# Antibody changes against an Lrp/AsnC ligand binding domain

The target is an Lrp/AsnC ligand binding domain-containing protein from Bacteroidota.

Target sequence: MENSFFCNIKLKQHDKKIGHRFVEDILNIDEVVECYHISGDYDFILKVYAKDMKHYQDFVFNKLGSVESIGSTQYFCNGRNKKYA

Starting antibody Fv, numbered sequentially along each chain: VH: QVQLQESGGDLVKPGGSLRLSCAASGFTFRKFDMNWVRQAPGKGLEWLSSINGFDGITNYADSVKGRFTISRDNAKNSLYLQMNSLRAEDTAVYYCARALWVPGKYYPPDYWGQGTLVTVSS VL: QSALTQPPSASGSPGQSVTISCTGTSSDIGDNDYVSWYQQHPGKAPKLMIYEVDTRFSGVPDRFSGSKSGNTASLTVSGLQAEDEADYFCSSILPNGRVVFGGGTKLTVL

The predicted pose of the binder on its target:
Amino acid sequence: MENSFFCNIKLKQHDKKIGHRFVEDILNIDEVVECYHISGDYDFILKVYAKDMKHYQDFVFNKLGSVESIGSTQYFCNGRNKKYA
Amino acid sequence: QVQLQESGGDLVKPGGSLRLSCAASGFTFRKFDMNWVRQAPGKGLEWLSSINGFDGITNYADSVKGRFTISRDNAKNSLYLQMNSLRAEDTAVYYCARALWVPGKYYPPDYWGQGTLVTVSS
Amino acid sequence: QSALTQPPSASGSPGQSVTISCTGTSSDIGDNDYVSWYQQHPGKAPKLMIYEVDTRFSGVPDRFSGSKSGNTASLTVSGLQAEDEADYFCSSILPNGRVVFGGGTKLTVL
Repeated sequence: MENSFFCNIKLKQHDKKIGHRFVEDILNIDEVVECYHISGDYDFILKVYAKDMKHYQDFVFNKLGSVESIGSTQYFCNGRNKKYA
Repeated sequence: QVQLQESGGDLVKPGGSLRLSCAASGFTFRKFDMNWVRQAPGKGLEWLSSINGFDGITNYADSVKGRFTISRDNAKNSLYLQMNSLRAEDTAVYYCARALWVPGKYYPPDYWGQGTLVTVSS
Repeated sequence: QSALTQPPSASGSPGQSVTISCTGTSSDIGDNDYVSWYQQHPGKAPKLMIYEVDTRFSGVPDRFSGSKSGNTASLTVSGLQAEDEADYFCSSILPNGRVVFGGGTKLTVL
């Protein structure tokens, strides 16, 4: 059973090279199932699957935290487990 | 390291068929666009086709549409090109190449294989 | 028959600068920022050098630079070195997602 988590990503600079580096790094992380370019206060939204909050926190610390192009992040859990009958 | 290896190039007669393969490693294959590009001997590059890893949507150059079919097997990290109704002008080195994909933005093919030669001759 | 027009050859001496042009339509170049440059040594696969007109790909020396004006994109190679002798292709990604290439320019280092 996996939960969906959404991560708002702000790059450390608005630069085509940094954006390209970010996308390449993110596409190679299995937990990241979708990556969307957006406008506004953040540059990207990631959809992430994790088994539970602890595994999501491990992903954030160990994998997302190693992506050097990220300036700041805001994490949003979908707030609930998926309903199963 | 990103690696792409084409195979299946051969000598075939006009009107024949051939299936090319491209084995990929060093990246999460299913998340990337894949492309076929060819180069006739002594000539320039010609893009042929692309296939998206997420939704499988394909695109083709007019020169090969209806004759060539791109496909992929994400479980095997493999890309394919089925070539039918081959003509002399299809003689070329065939490259596979990957590209980043994010909705709303295009990325060019960045890493290429070393190519496989297809010769179409009587 | 390429959609983009390049001179068939260019040359320069070591240490000099050479500029290679790539001309298309407004859809190919003028109103399109998805313009790339590839280097190809004999018997080798193409290598991406520049994308989005002027952005160097990873590992590409800063003596390679790109620009565009109107319907013409340009690749400039400064401080020419012997290993820069190669074929150079421009490329554009069209609004429909299809890719086009120029006919290529053979750069000779004298």

All structures and outcomes here come from computation, and none has been measured experimentally.

## 1. What does light R56K do in CDR-L2?

Prediction: Binding is expected to stay about the same. Arginine only grazes target K17, and lysine keeps both that marginal contact and the positive charge. The starting antibody remains the working design.

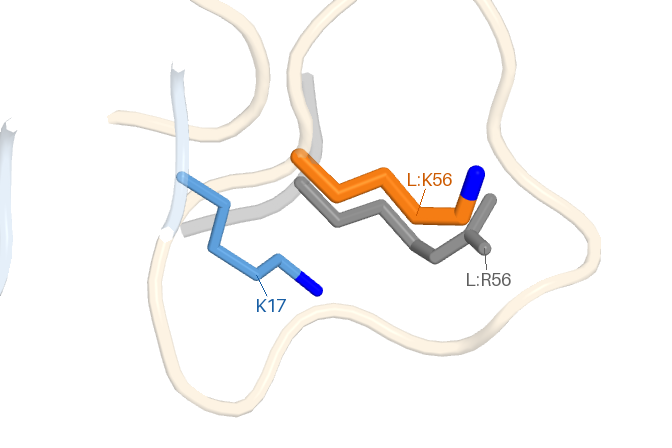
Light R56K near target K17, with the old side chain gray, the new one orange and the target blue. Dashes in these pictures mark polar contacts in a single prediction; a bond that most other predictions lack is treated as absent in the text.

## 2. How does heavy F27K fare in CDR-H1?

Prediction: This change is predicted to weaken binding and is dropped. Phenylalanine hardly meets target N28, and the mutant cannot be placed reliably, so contacts offer no explanation. The ring may support the loop's shape.

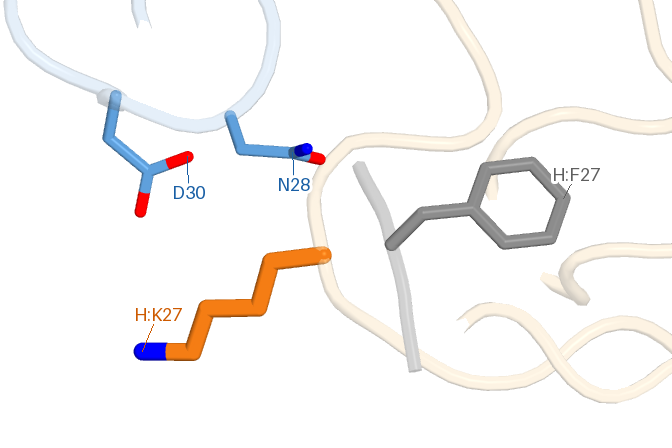
Heavy F27K, overlaid on the earlier design's pose, with target N28 and D30.

## 3. Does light Y51W in the framework matter?

Prediction: The mutant comes out level, so tyrosine stays. Both rings rest against target H20. The larger tryptophan also reaches target K16, without evident benefit.

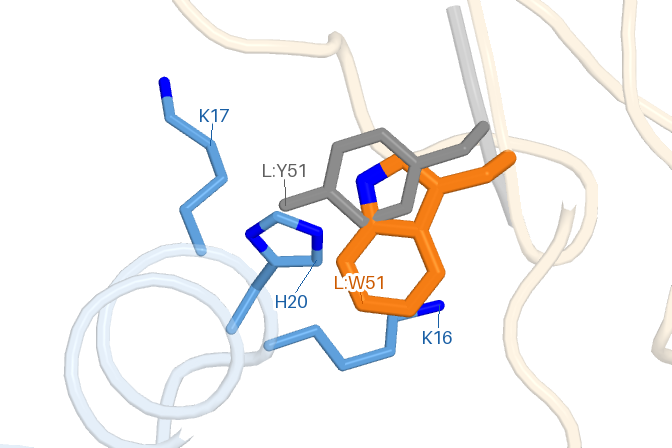
Light Y51W with target K16, K17 and H20.

## 4. What follows from heavy K31R in CDR-H1?

Prediction: Arginine is expected to hurt, and lysine is retained. Lysine lies against target L27 and hydrogen-bonds to the backbone of target L27, I29 and V32. The mutant's pose is uncertain, but since the charge is preserved, arginine's broader tip may be a poor fit here.

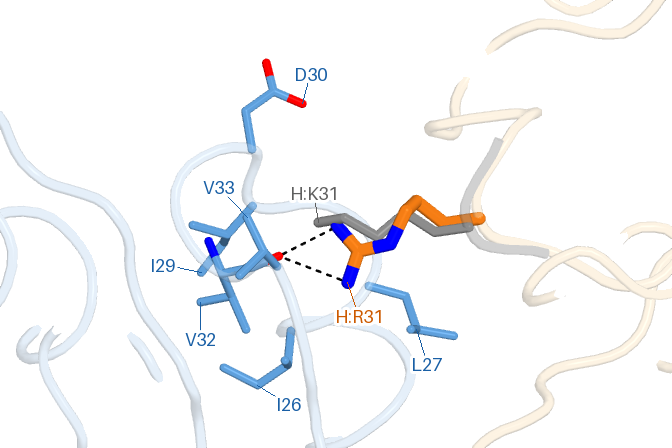
Heavy K31R with target L27, I29, D30 and V32.

## 5. What is the effect of light T55Q in CDR-L2?

Prediction: Modelled binding holds steady, and the change is set aside. Threonine sits against target K16 and K17, whereas glutamine touches the former and hydrogen-bonds to the latter's backbone. Heavy D110 gains a hydrogen bond to target H20, but target K16 loses its salt bridge with light D54 and its bond to the light E52 backbone. These shifts may cancel.

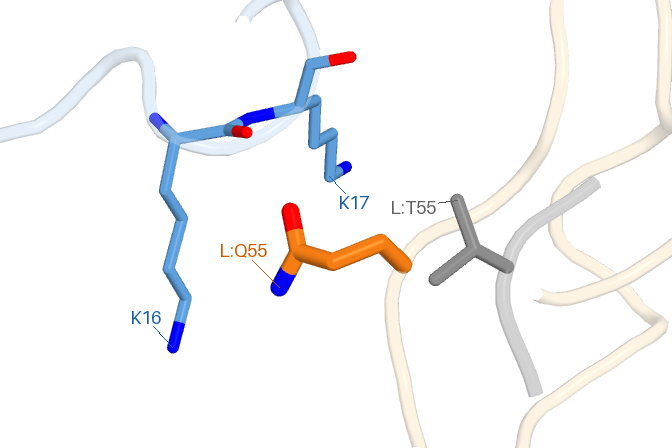
Light T55Q with target K16 and K17.

## 6. How does heavy K31E compare?

Prediction: It comes out behind the working design and is discarded. No dependable pose emerges. Glutamate's side chain cannot donate lysine's hydrogen bonds, and its negative charge probably suits the target's backbone carbonyls poorly.

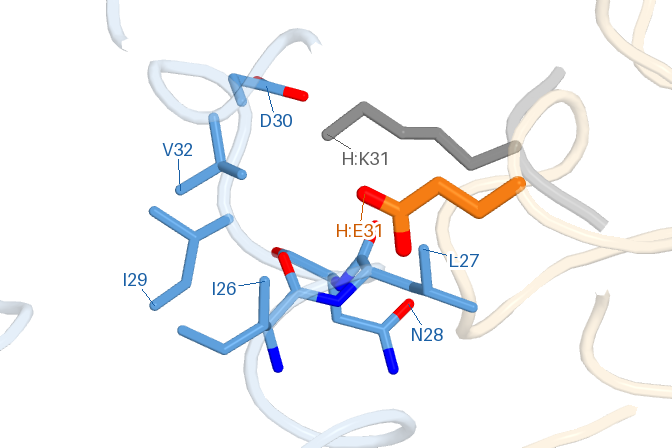
Heavy K31E, overlaid on the earlier design's pose, with target L27, I29, D30 and V32.

## 7. What does heavy W101S do in CDR-H3?

Prediction: Serine is predicted to strengthen binding and joins the working design. Tryptophan only brushes target L27, while serine brushes target L27 and C35. Heavy D110 gains a hydrogen bond to target H20, and heavy R30 loses its salt bridge with target D30. These contacts leave the gain unclear, though shedding bulk may let the loop settle.

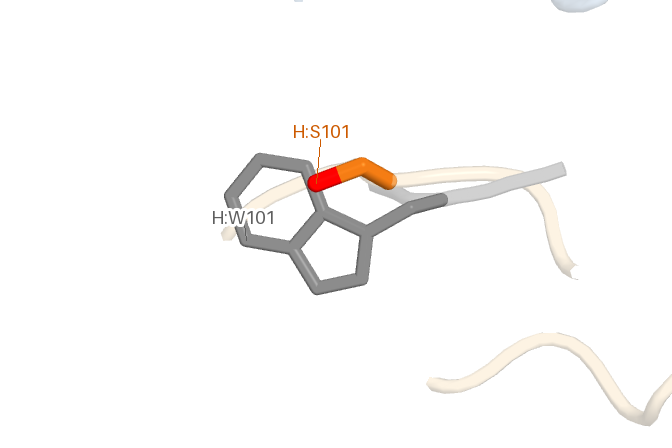
Heavy W101S, with no target residue near enough to be drawn.

## 8. What happens with heavy K31N?

Prediction: Little difference is expected, so lysine stays. Asparagine still touches target L27 and bonds to the backbone of target L27 and V32, but not I29. A positive charge therefore seems unnecessary.

Heavy R30 gains a bond to the target D30 backbone, while heavy T28, heavy D110 and light Y51 lose hydrogen bonds. Light R56 also nears the like-charged target K17.

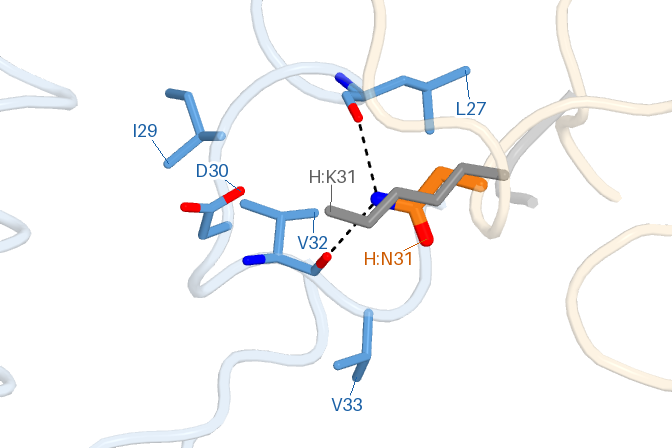
Heavy K31N with target L27, I29, D30 and V32.

## 9. How does heavy F32W fare in CDR-H1?

Prediction: The change is expected to hurt and is left out. Phenylalanine fits against L27 and N28 on a target helix. Tryptophan may be too large for that space, although the mutant's placement is too uncertain to tell.

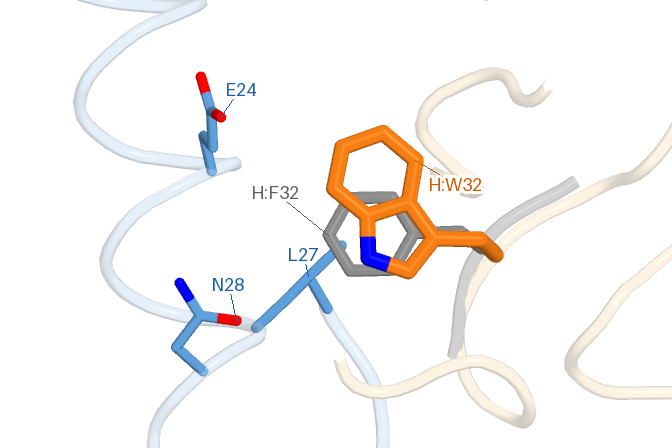
Heavy F32W with target E24, L27 and N28.

## 10. Does light F57Y in CDR-L2 matter?

Prediction: The mutant roughly ties with the working design and is not adopted. Either ring lies against target H20, so the hydroxyl appears to add little. Elsewhere, heavy D110 comes close to target E24, which is also negative.

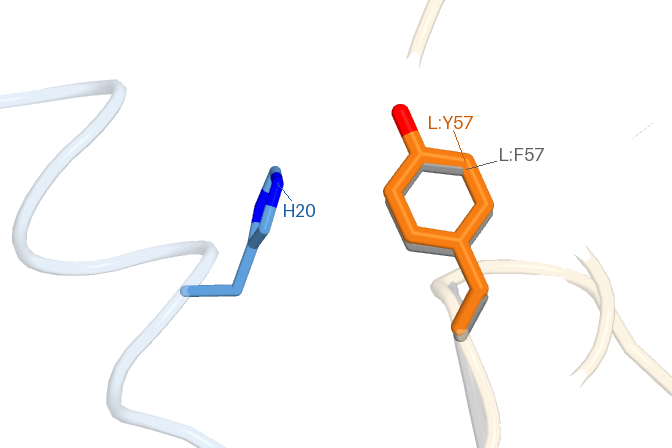
Light F57Y with target H20.

## 11. What follows from heavy K31H?

Prediction: Computed binding scarcely moves, and lysine is kept. Histidine bonds to the backbone of target L27 and V32, loses the I29 bond, and touches target L27 and D30. Heavy R30 regains its salt bridge and heavy V102 meets target C35, perhaps offsetting hydrogen bonds lost by heavy T28 and D110.

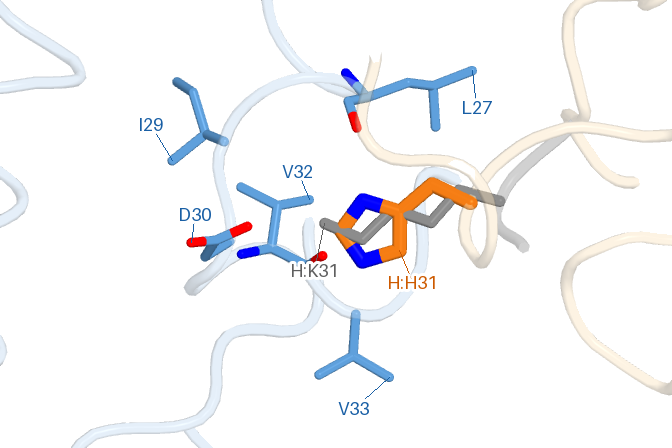
Heavy K31H with target L27, I29, D30 and V32.

## 12. What is the effect of heavy P103Y in CDR-H3?

Prediction: This mutant comes out ahead and becomes the working design. Proline rests on target Y36 and makes a backbone-to-backbone hydrogen bond with target H37. Tyrosine keeps both, adding contact with target E34 and backbone pairing with target C35. Proline lacks a backbone NH, so replacing it plausibly extends the pairing along this strand.

Heavy F54 and V102 also gain contact with target L27 and C35, respectively, and the heavy R30 salt bridge returns. Heavy F32 loses contact with target N28, and heavy D110 its bond to target H20.

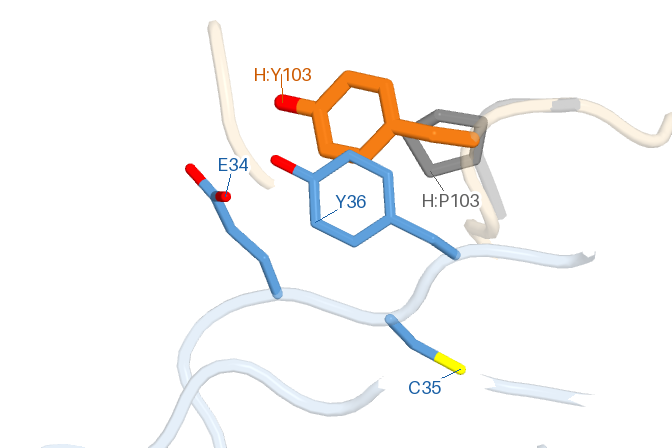
Heavy P103Y with target E34, C35 and Y36.

## 13. What does heavy Y107G do in CDR-H3?

Prediction: Glycine is predicted to weaken binding, so tyrosine remains. The ring covers H20 and V23 on the target helix, whereas glycine makes no lasting contact. Uncovering that patch is the likely cost, and heavy R30 also loses its salt bridge.

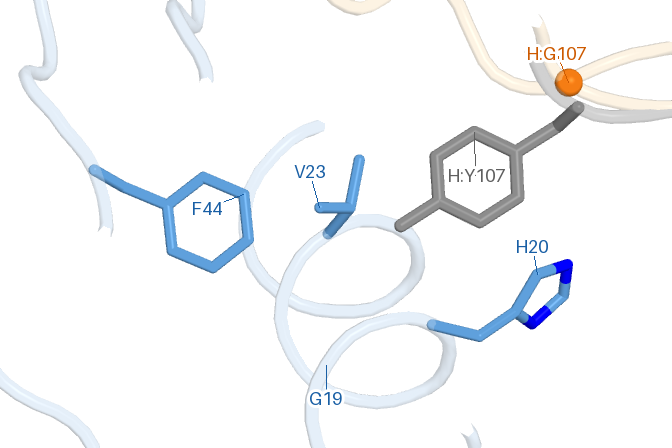
Heavy Y107G with target G19, H20, V23 and F44.

## 14. How does heavy Y103K compare?

Prediction: Lysine is expected neither to help nor to hurt, and tyrosine is carried forward. Contact with target E34 disappears, but packing against target Y36 and backbone pairing with target C35 and H37 survive. This suggests that the backbone matters more here than the aromatic ring.

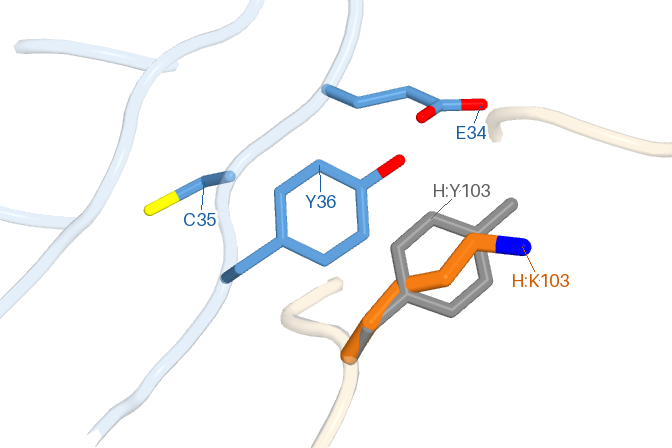
Heavy Y103K with target E34, C35 and Y36.

## 15. What happens with heavy K31N alongside heavy Y103?

Prediction: The change is expected to help and is kept. Lysine here bonds to the backbone of target I29, D30 and V32, while asparagine bonds to that of target L27 and V32. Both lean on target L27.

Heavy T28 shifts a hydrogen bond to the target N28 backbone, and heavy F32 regains contact with that residue. Heavy R30 trades its salt bridge for a bond to the target D30 backbone. Since the same change is neutral in mutant 8, its benefit appears to depend on heavy P103Y.

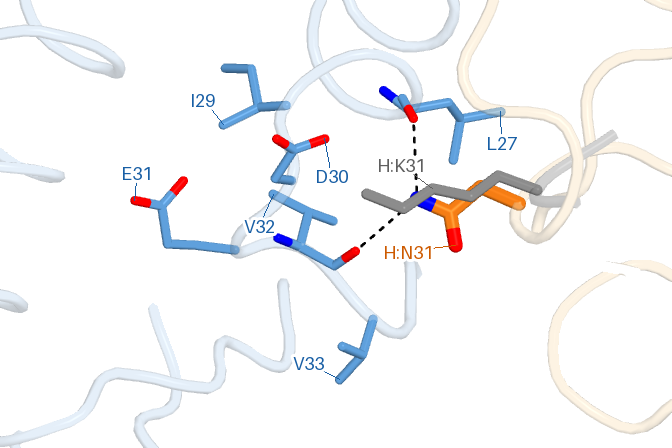
Heavy K31N with target L27, I29, D30 and V32.

## The final design and what the target wants

The best design carries heavy K31N, W101S and P103Y, and comes out far ahead of the start in the prediction.

Final sequence: VH: QVQLQESGGDLVKPGGSLRLSCAASGFTFRNFDMNWVRQAPGKGLEWLSSINGFDGITNYADSVKGRFTISRDNAKNSLYLQMNSLRAEDTAVYYCARALSVYGKYYPPDYWGQGTLVTVSS VL: QSALTQPPSASGSPGQSVTISCTGTSSDIGDNDYVSWYQQHPGKAPKLMIYEVDTRFSGVPDRFSGSKSGNTASLTVSGLQAEDEADYFCSSILPNGRVVFGGGTKLTVL

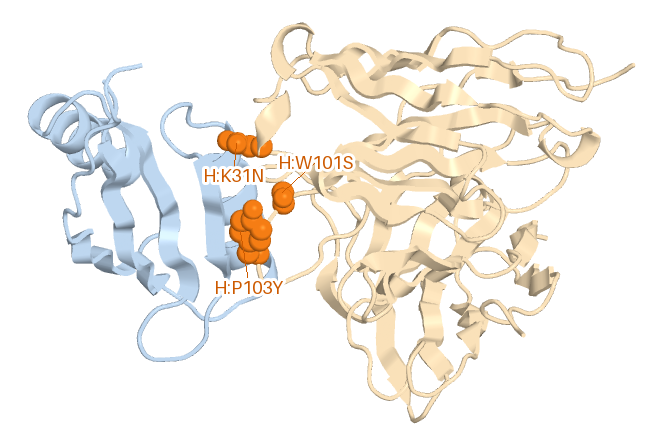
The final complex, with the target pale blue, the antibody pale orange and the changed side chains as orange spheres.

Along the target helix from H20 to N28, the predictions favor hydrophobic and aromatic cover from heavy F32, L100 and Y107 and light Y51 and F57. Salt bridges join heavy R98 to target E24 and light D54 to target K16, though neither antibody position is varied.

At the target strand, heavy F54 and V102 supply packing, and the predictions favor a heavy 103 residue with a backbone NH, such as tyrosine or lysine. They prefer small serine to tryptophan at heavy 101. Heavy 31 calls for a hydrogen-bond donor that fits the target backbone, with asparagine ahead of lysine once heavy Y103 is present.

The predictions disfavor arginine or glutamate at heavy 31, lysine at heavy 27, tryptophan at heavy 32 and glycine at heavy 107.